User: The target is a C2 domain-containing protein from Pentapetalae.

Target sequence: MDSPSSGGGGGFGSSPKEAPKSSSLMDSLLGLLRIRVKRGVNLAVRDVRSSDPYVVIKMAKQKLKTRVIKKDVNPQWNEDLTLSISDPDLPIKLTVYDHDTFSKDDKMGDAEFYIKGFVEAMRMDLHGLPAGTVVTREQPSRQNCLAEESCITWTDGKISQDLCLRLRNVECGEVELSLHWIDLPGSKGL

Starting binder: MSILEFIAILLIIAFLIFFEFSEADDDDDDDDDDDDDAYQILQRTIKILLNIYIKYEEEEEKKQ

Computed backbone of the complex, before any changes:
């Protein structure tokens, strides 16, 4: 039996007014995932004259993009992209594109990752642990895109995770990210 | 209502509107840099509200 989150007003949802409205989002929203897209490392060259990379992050219907950095295969975006998280089991997909003003943008590789471990760490009672405590270490494997060990750490009362993703479908390249969580009062929460 | 709660409500509303604008799926055309002006404005607005929210949240934690 689904929760009867009834709502009035606003007819922007895909289902009847009740399900997709603000009350429906408040009933399902666990929180916000802040993804810092820090940098690309040794990205592939797609244009003899330039590679102008930007990152697209997708999770279900959400799509976020960084700015374009011109002529740089080691771009330092350091840009925060924030997703609303209602179903933490869905994959987050990342694609790097080479921007071209006059033609379609070429892909410079892709990756995906899951936040299940991060969310589980957020649910732990870590009260009293020293700053810098590593809660979980995720290892590179055939089932993930990690280029190196990814640590989920407790710092200043907050969980963070660093990720270095090896890009697929391309000869080279990595993207470095960090994850943080933002609680919103009034939402379902974790 | 505290300022933190007010900003959180604004963020929820902004994400609701963003969810309605997020019609991108894998069937859409190439991922061009310049999709929709309204979408870009909304994304910038969310970034601004988040920065404000995080700043106030940090101040609240220090008071406790």
């Amino acid at each position: 039996m689904d929760s009867p989150s009834s709502g009035g007003g606003g007819g922007f949802g895909s289902s009847p007014k009740e399900a997709p409205k603000s009350s429906s989002l408040m009933d399902s929203l666990l929180g916000l995932l802040r993804i810092r897209v820090k940098r690309g490392v040794n990205l592939a060259v797609r244009d003899v004259r330039s590679s102008d990379p930007y990152v697209v992050i997708k999770m279900a219907k959400q799509k976020l993009k960084t700015r374009v950095i011109k002529k740089d295969v080691n771009p330092q975006w350091n840009e925060d992209l924030t997703l609303s998280i209602s179903d933490p089991d869905l994959p987050i997909k990342l694609t790097v594109y080479d921007h071209d003003t006059f033609s379609k943008d070429d892909k410079m590789g892709d990756a995906e990752f899951y936040i299940k471990g991060f969310v589980e760490a957020m649910r732990m009672d870590l009260h009293g642990l020293p700053a810098g405590t590593v809660v979980t270490r995720e290892q590179p494997s055939r089932q993930n895109c990690l280029a190196e060990e990814s640590c989920i750490t407790w710092t200043d009362g907050k969980i963070s995770q660093d990720l270095c993703l090896r890009l697929r479908n391309v000869e080279c390249g990595e993207v470095e990210l960090s994850l943080h969580w933002i609680d919103l009062p009034g939402s379902k929460g974790l | 209502m505290s300022i933190l709660e007010f900003i959180a409500i604004l963020l929820i509303i902004a994400f609701l509107i963003f969810f309605e604008f997020s019609e991108a799926d894998d069937d859409d055309d190439d991922d061009d840099d310049d999709d929709d002006d309204a979408y870009q404005i909304l994304q910038r607005t969310i970034k601004i509200l988040l920065n404000i929210y995080i700043k106030y949240e940090e101040e609240e934690e220090k008071k406790q």

All structures and binding changes discussed here are computed predictions, not laboratory measurements.

What do D31->S in the binder's loop and I54->L in its second helix do?

Advisor: The modelled interaction gets stronger, making this mutant the incumbent. S31 gives up the aspartate's backbone hydrogen bond to target Y54 and its packing on target Y97. L54 keeps target I182 but leaves R34, while binder I12 gains target L25. These mostly lost contacts don't explain the improvement.

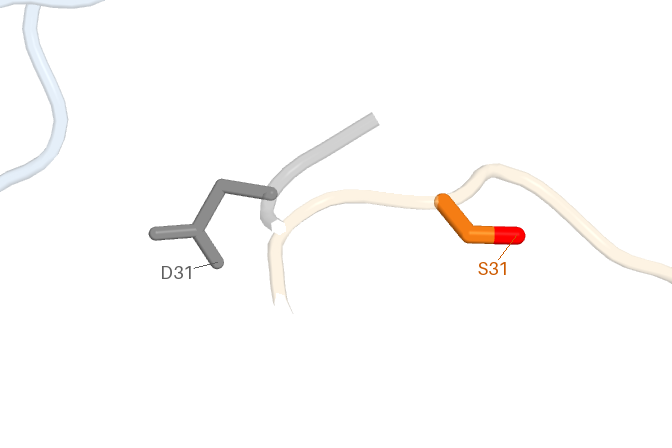
D31->S, with the old binder overlaid on the new pose, the old side chain gray, the new one orange and no target residue (blue in other close-ups) near enough to draw. The close-ups each come from a single predicted structure, whose polar contacts are dashed; the discussion ignores those that don't recur across predictions.

User: What about K47->N with Y53->W, both in the second helix?

Advisor: Computed binding goes down sharply. K47 forms a salt bridge with target E79, while Y53 rests on target I182, L184 and P185 and hydrogen-bonds to the D183 backbone. The mutant has no reliable pose, and either change could be responsible.

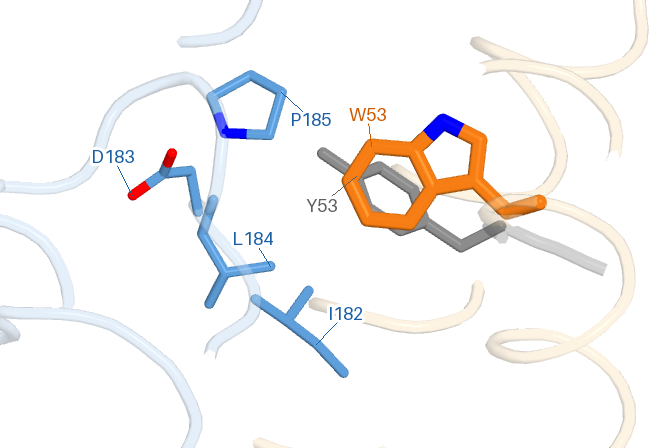
Y53->W beside target I182, D183, L184 and P185.

User: And I12->F in the first helix?

Advisor: It is predicted to bind worse. I12 nestles against L25 and M26 on a target helix, whereas the mutant's placement is uncertain. An aromatic ring may be too bulky here.

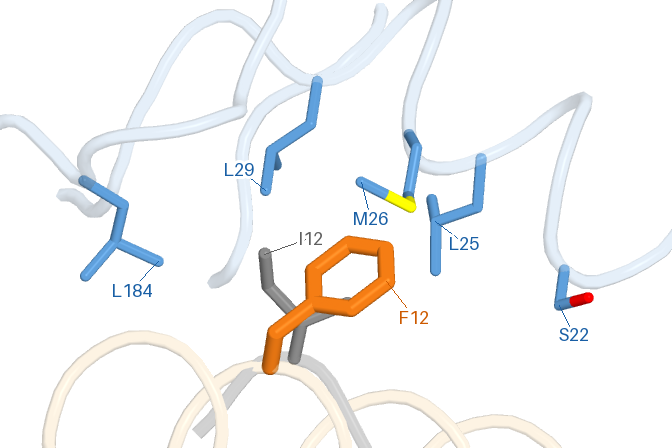
I12->F near target L25, M26 and L29.

User: How does E5->L in the first helix fare with K47->R?

Advisor: The pair is computed to be unfavorable. L5 lies against target P185 as the glutamate does, and R47 preserves the salt bridge to target E79, so the contacts leave the decline unexplained.

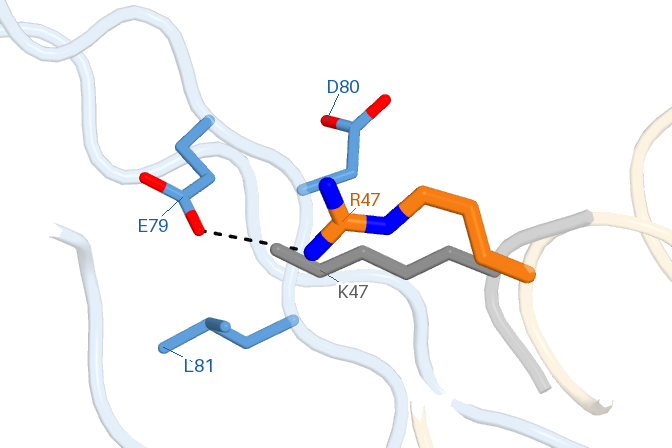
K47->R beside target E79, D80 and L81.

User: Suppose we combine F15->I in the first helix with D29->E in the loop?

Advisor: That mutant is less likely to bind, by the model, and its pose is unclear. F15 covers target L32, T82 and S84, while D29 only grazes target K104. Losing the broad ring is the likelier cause, though it isn't isolated.

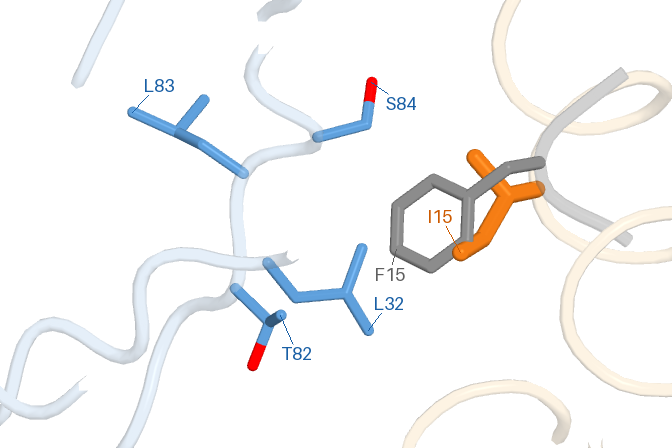
F15->I near target L32, T82, L83 and S84.

User: What happens with Q40->E and Y53->N in the second helix?

Advisor: The modelled interaction gets much weaker, with no dependable pose. Q40 has no lasting target contact, so suspicion falls on Y53: asparagine is probably too small and polar to cover target I182, L184 and P185.

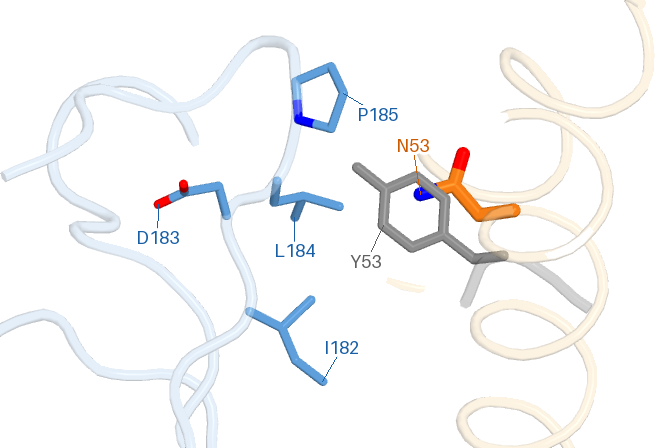
Y53->N beside target I182, D183, L184 and P185.

User: And D30->S in the loop with Q43->F in the second helix?

Advisor: Predicted binding is far worse. D30 makes a salt bridge with target K63 and a backbone hydrogen bond to K65. Q43 hydrogen-bonds to the target's K63 backbone and leans on L64. Phenylalanine's side chain cannot make that bond, but without a trustworthy pose the two effects are inseparable.

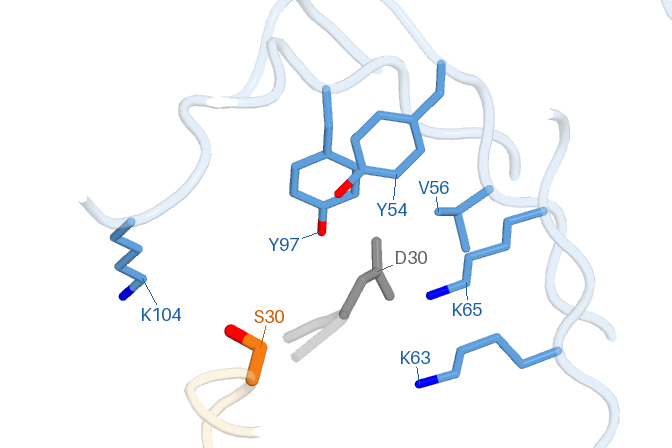
D30->S, with the mutant overlaid on the earlier pose, near target Y54, K63, K65 and K104.

User: What does K47->E do alone?

Advisor: Computed binding goes up, and this becomes the incumbent. The pose shifts as position 47 trades its salt bridge with target E79 for one with R34. E47 also hydrogen-bonds to the target's T82 side chain and backbone, and packs along D80 to T82. Binder L50 gains target L32 and R34, although E5 leaves target P185 and I12 leaves L25. The carboxylate appears to suit these strands because it both pairs with arginine and accepts hydrogen bonds.

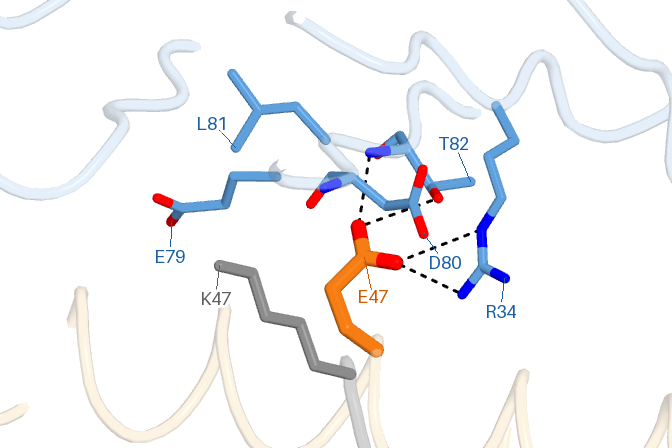
K47->E among target R34, E79, D80, L81 and T82.

User: How about Q43->D with N51->L in the second helix?

Advisor: The model makes this mutant much less likely to bind, and cannot place it reliably. In the incumbent, Q43 touches target L64 and hydrogen-bonds to the K65 backbone, while N51 hydrogen-bonds to target R34. Aspartate may be too short, and leucine has no polar group, so either could matter.

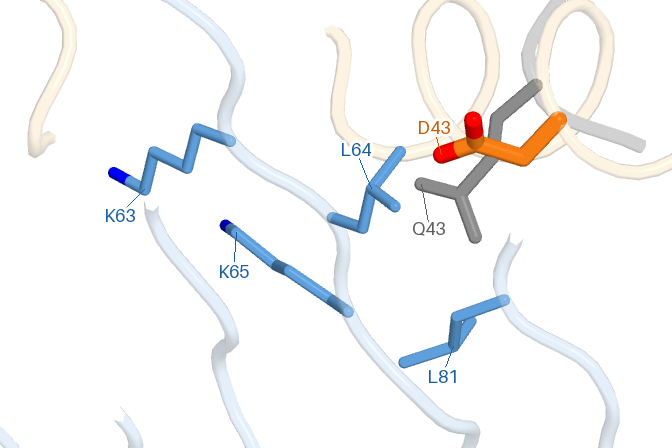
Q43->D, with the mutant overlaid on the earlier pose, near target K63, L64 and K65.

User: What if the first helix takes F15->G and F18->E?

Advisor: The modelled interaction weakens. The rings' contacts with target L32, S84 and L64 vanish and the pose moves, leaving G15 skimming target K61 to K63. E18 forms a salt bridge with target K63, which apparently cannot replace the hydrophobic packing. Glycine may also loosen the helix.

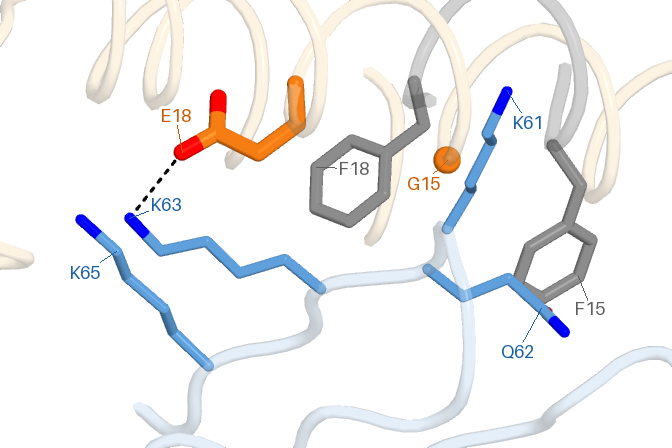
F15->G and F18->E, with the old binder overlaid on the new pose, near target K61, Q62, K63 and K65.

User: And D32->E in the loop?

Advisor: Computed binding barely changes, so the incumbent stays. D32 has no persistent partner. In a shifted pose, E32 approaches the like-charged target D105, while binder R44 gains bonds to target E79 and K65, perhaps compensating.

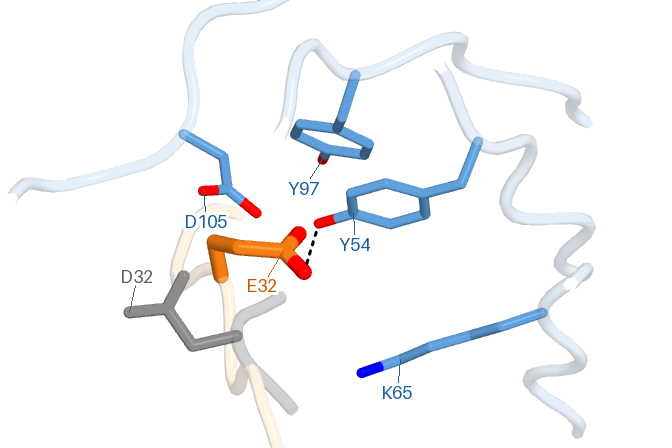
D32->E, with the old binder overlaid on the new pose, near target Y54, K65, Y97 and D105.

User: What about I12->V with D32->L?

Advisor: It is predicted to bind about equally well, and isn't kept. V12 retains target M26. L32 adds packing on target Y54 and K65 and a backbone hydrogen bond to Y54, while binder D36 loses its salt bridge with K65. The loop seems simply to swap contacts.

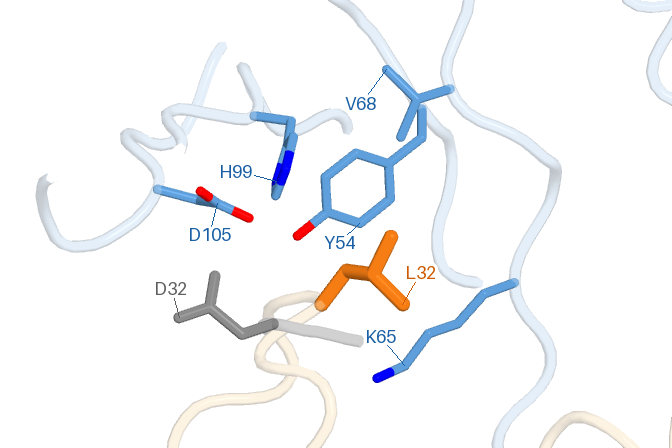
D32->L near target Y54, K65 and D105.

User: How do F19->E in the first helix and L50->V in the second work out?

Advisor: Together they are computed to be favorable, giving a new incumbent. F19 only brushes target L25, and E19 has no regular partner. V50 keeps target R34 and T82 but releases L32 and I182. Binder E5, A8 and F15 gain target P185, L184 and T82, respectively. The smaller valine may let the helices settle closer, but neither mutation is tested alone.

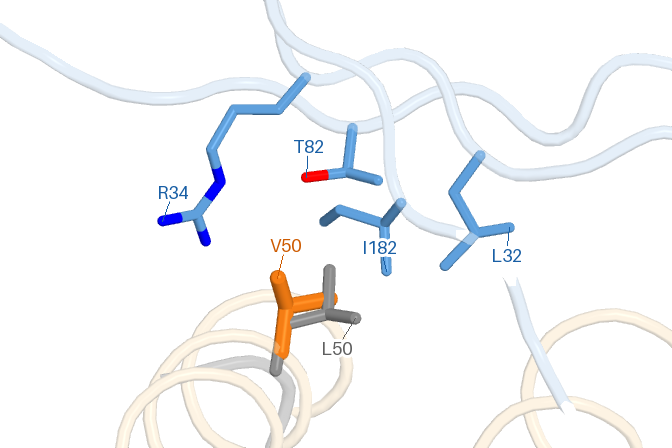
L50->V among target L32, R34, T82 and I182.

User: What does S22->N in the loop do?

Advisor: The modelled interaction is essentially unchanged, and S22 stays. Asparagine still touches target K61 but lacks serine's hydrogen bond to its backbone, suggesting that bond is dispensable.

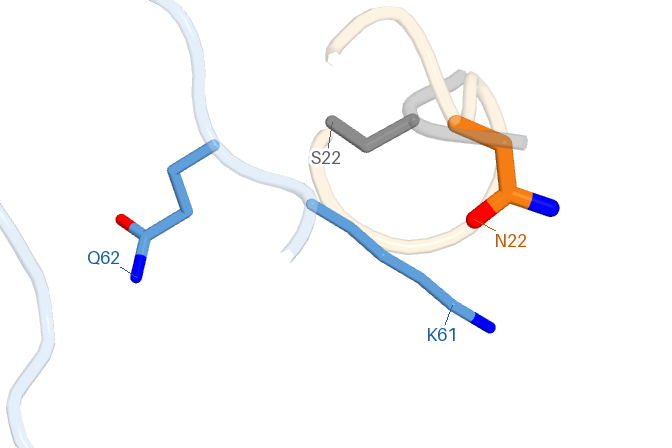
S22->N beside target K61 and Q62.

User: And D30->Y with S31->W?

Advisor: Computed binding stays level, so neither is adopted. Y30 reaches target K104, where D30 has no stable contact, and W31 exchanges serine's contacts with target Y97 and D105 for Y54. Aromatic bulk in this probably flexible loop brings no apparent benefit.

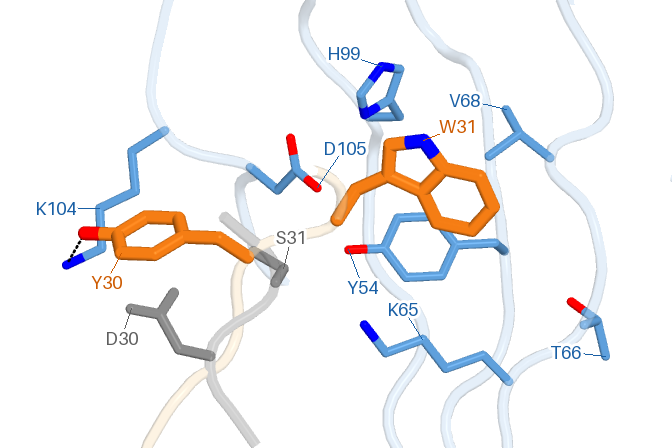
D30->Y and S31->W near target Y54, K104 and D105.

User: What about I12->V with D30->G?

Advisor: This mutant is about as likely to bind, by the model, and the incumbent holds. V12 again keeps target M26. G30 lightly touches target D105 to K107, and binder D32 pairs with target K63. The aspartate at 30 seems unnecessary in this pose.

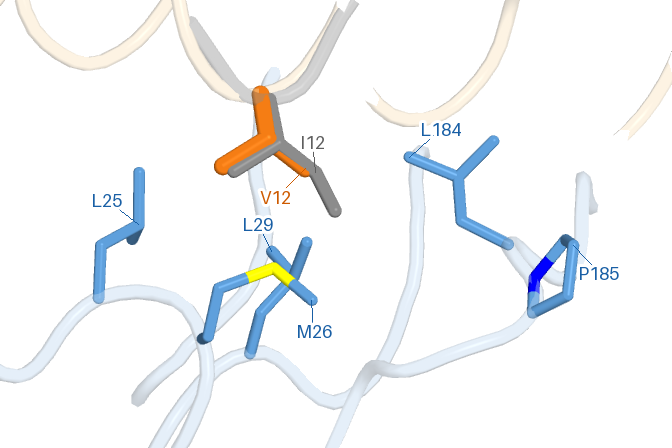
I12->V near target L25, M26 and L29.

User: And Q43->F with E47->Y?

Advisor: The combination is computed to be strongly unfavorable and yields no credible pose. It removes the glutamine that bonds to the target's K65 backbone and the glutamate that grips target R34 and T82. Rings probably fit these polar sites poorly, though their separate costs are unknown.

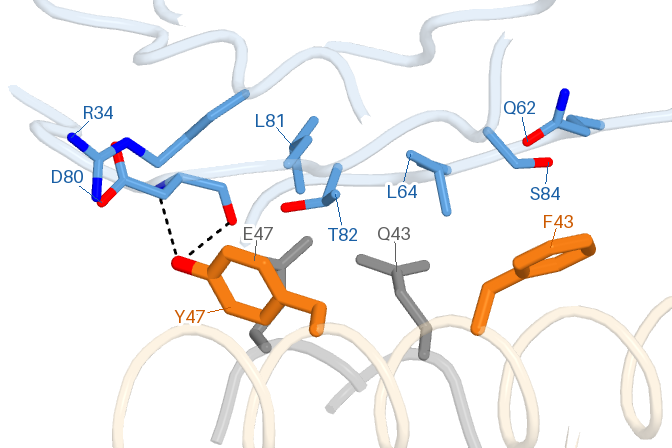
E47->Y and Q43->F near target R34, L64, L81 and T82.

User: How does D32->V fare with R44->K in the second helix?

Advisor: Predicted binding hardly moves, so the incumbent remains. V32, like the aspartate, just grazes target D105. K44 loses arginine's salt bridge with target E79 and hydrogen bond to the K65 backbone, while binder D30 and D35 pick up target K65, possibly offsetting the loss.

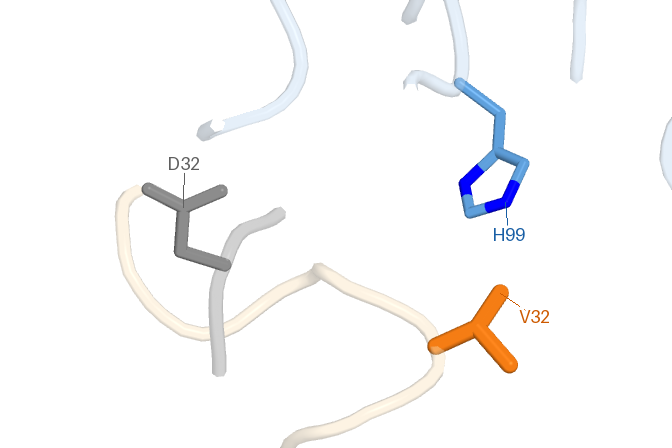
D32->V, with the old binder overlaid on the new pose, near target H99.

User: Which design is best overall, and what does this target want?

Advisor: The best carries F19->E, D31->S, K47->E, L50->V and I54->L. It is predicted to bind far better than the start, with a confidently modelled interface.

Its sequence: MSILEFIAILLIIAFLIFEEFSEADDDDDDSDDDDDDAYQILQRTIEILVNIYLKYEEEEEKKQ

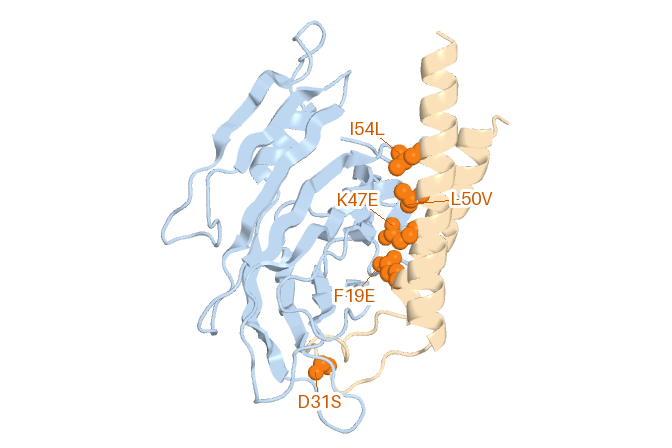
The final complex, with the target pale blue, the binder pale orange and side chains that differ from the start as orange spheres.

The predictions favor two helices combining hydrophobic packing with a few polar anchors. The clearest gain is glutamate at binder position 47, facing target R34 and T82. Alongside it, they favor keeping Q43 against the target's K65 backbone and N51 against R34.

For packing, they favor isoleucine or valine at binder position 12 against target M26, phenylalanines at 15 and 18 against target L32 and L64, and tyrosine at 53 over target I182 to P185. Valine at 50 and leucine at 54 fit the best design. Apart from positions 12 and 47, this evidence comes from paired mutations.

Avoid phenylalanine at binder position 12, and be wary of replacing F15, Q43 or Y53, since every mutant that does so lowers computed binding. In the later designs, loop positions 22 and 30 to 32 tolerate varied side chains, but new contacts there bring no predicted gain.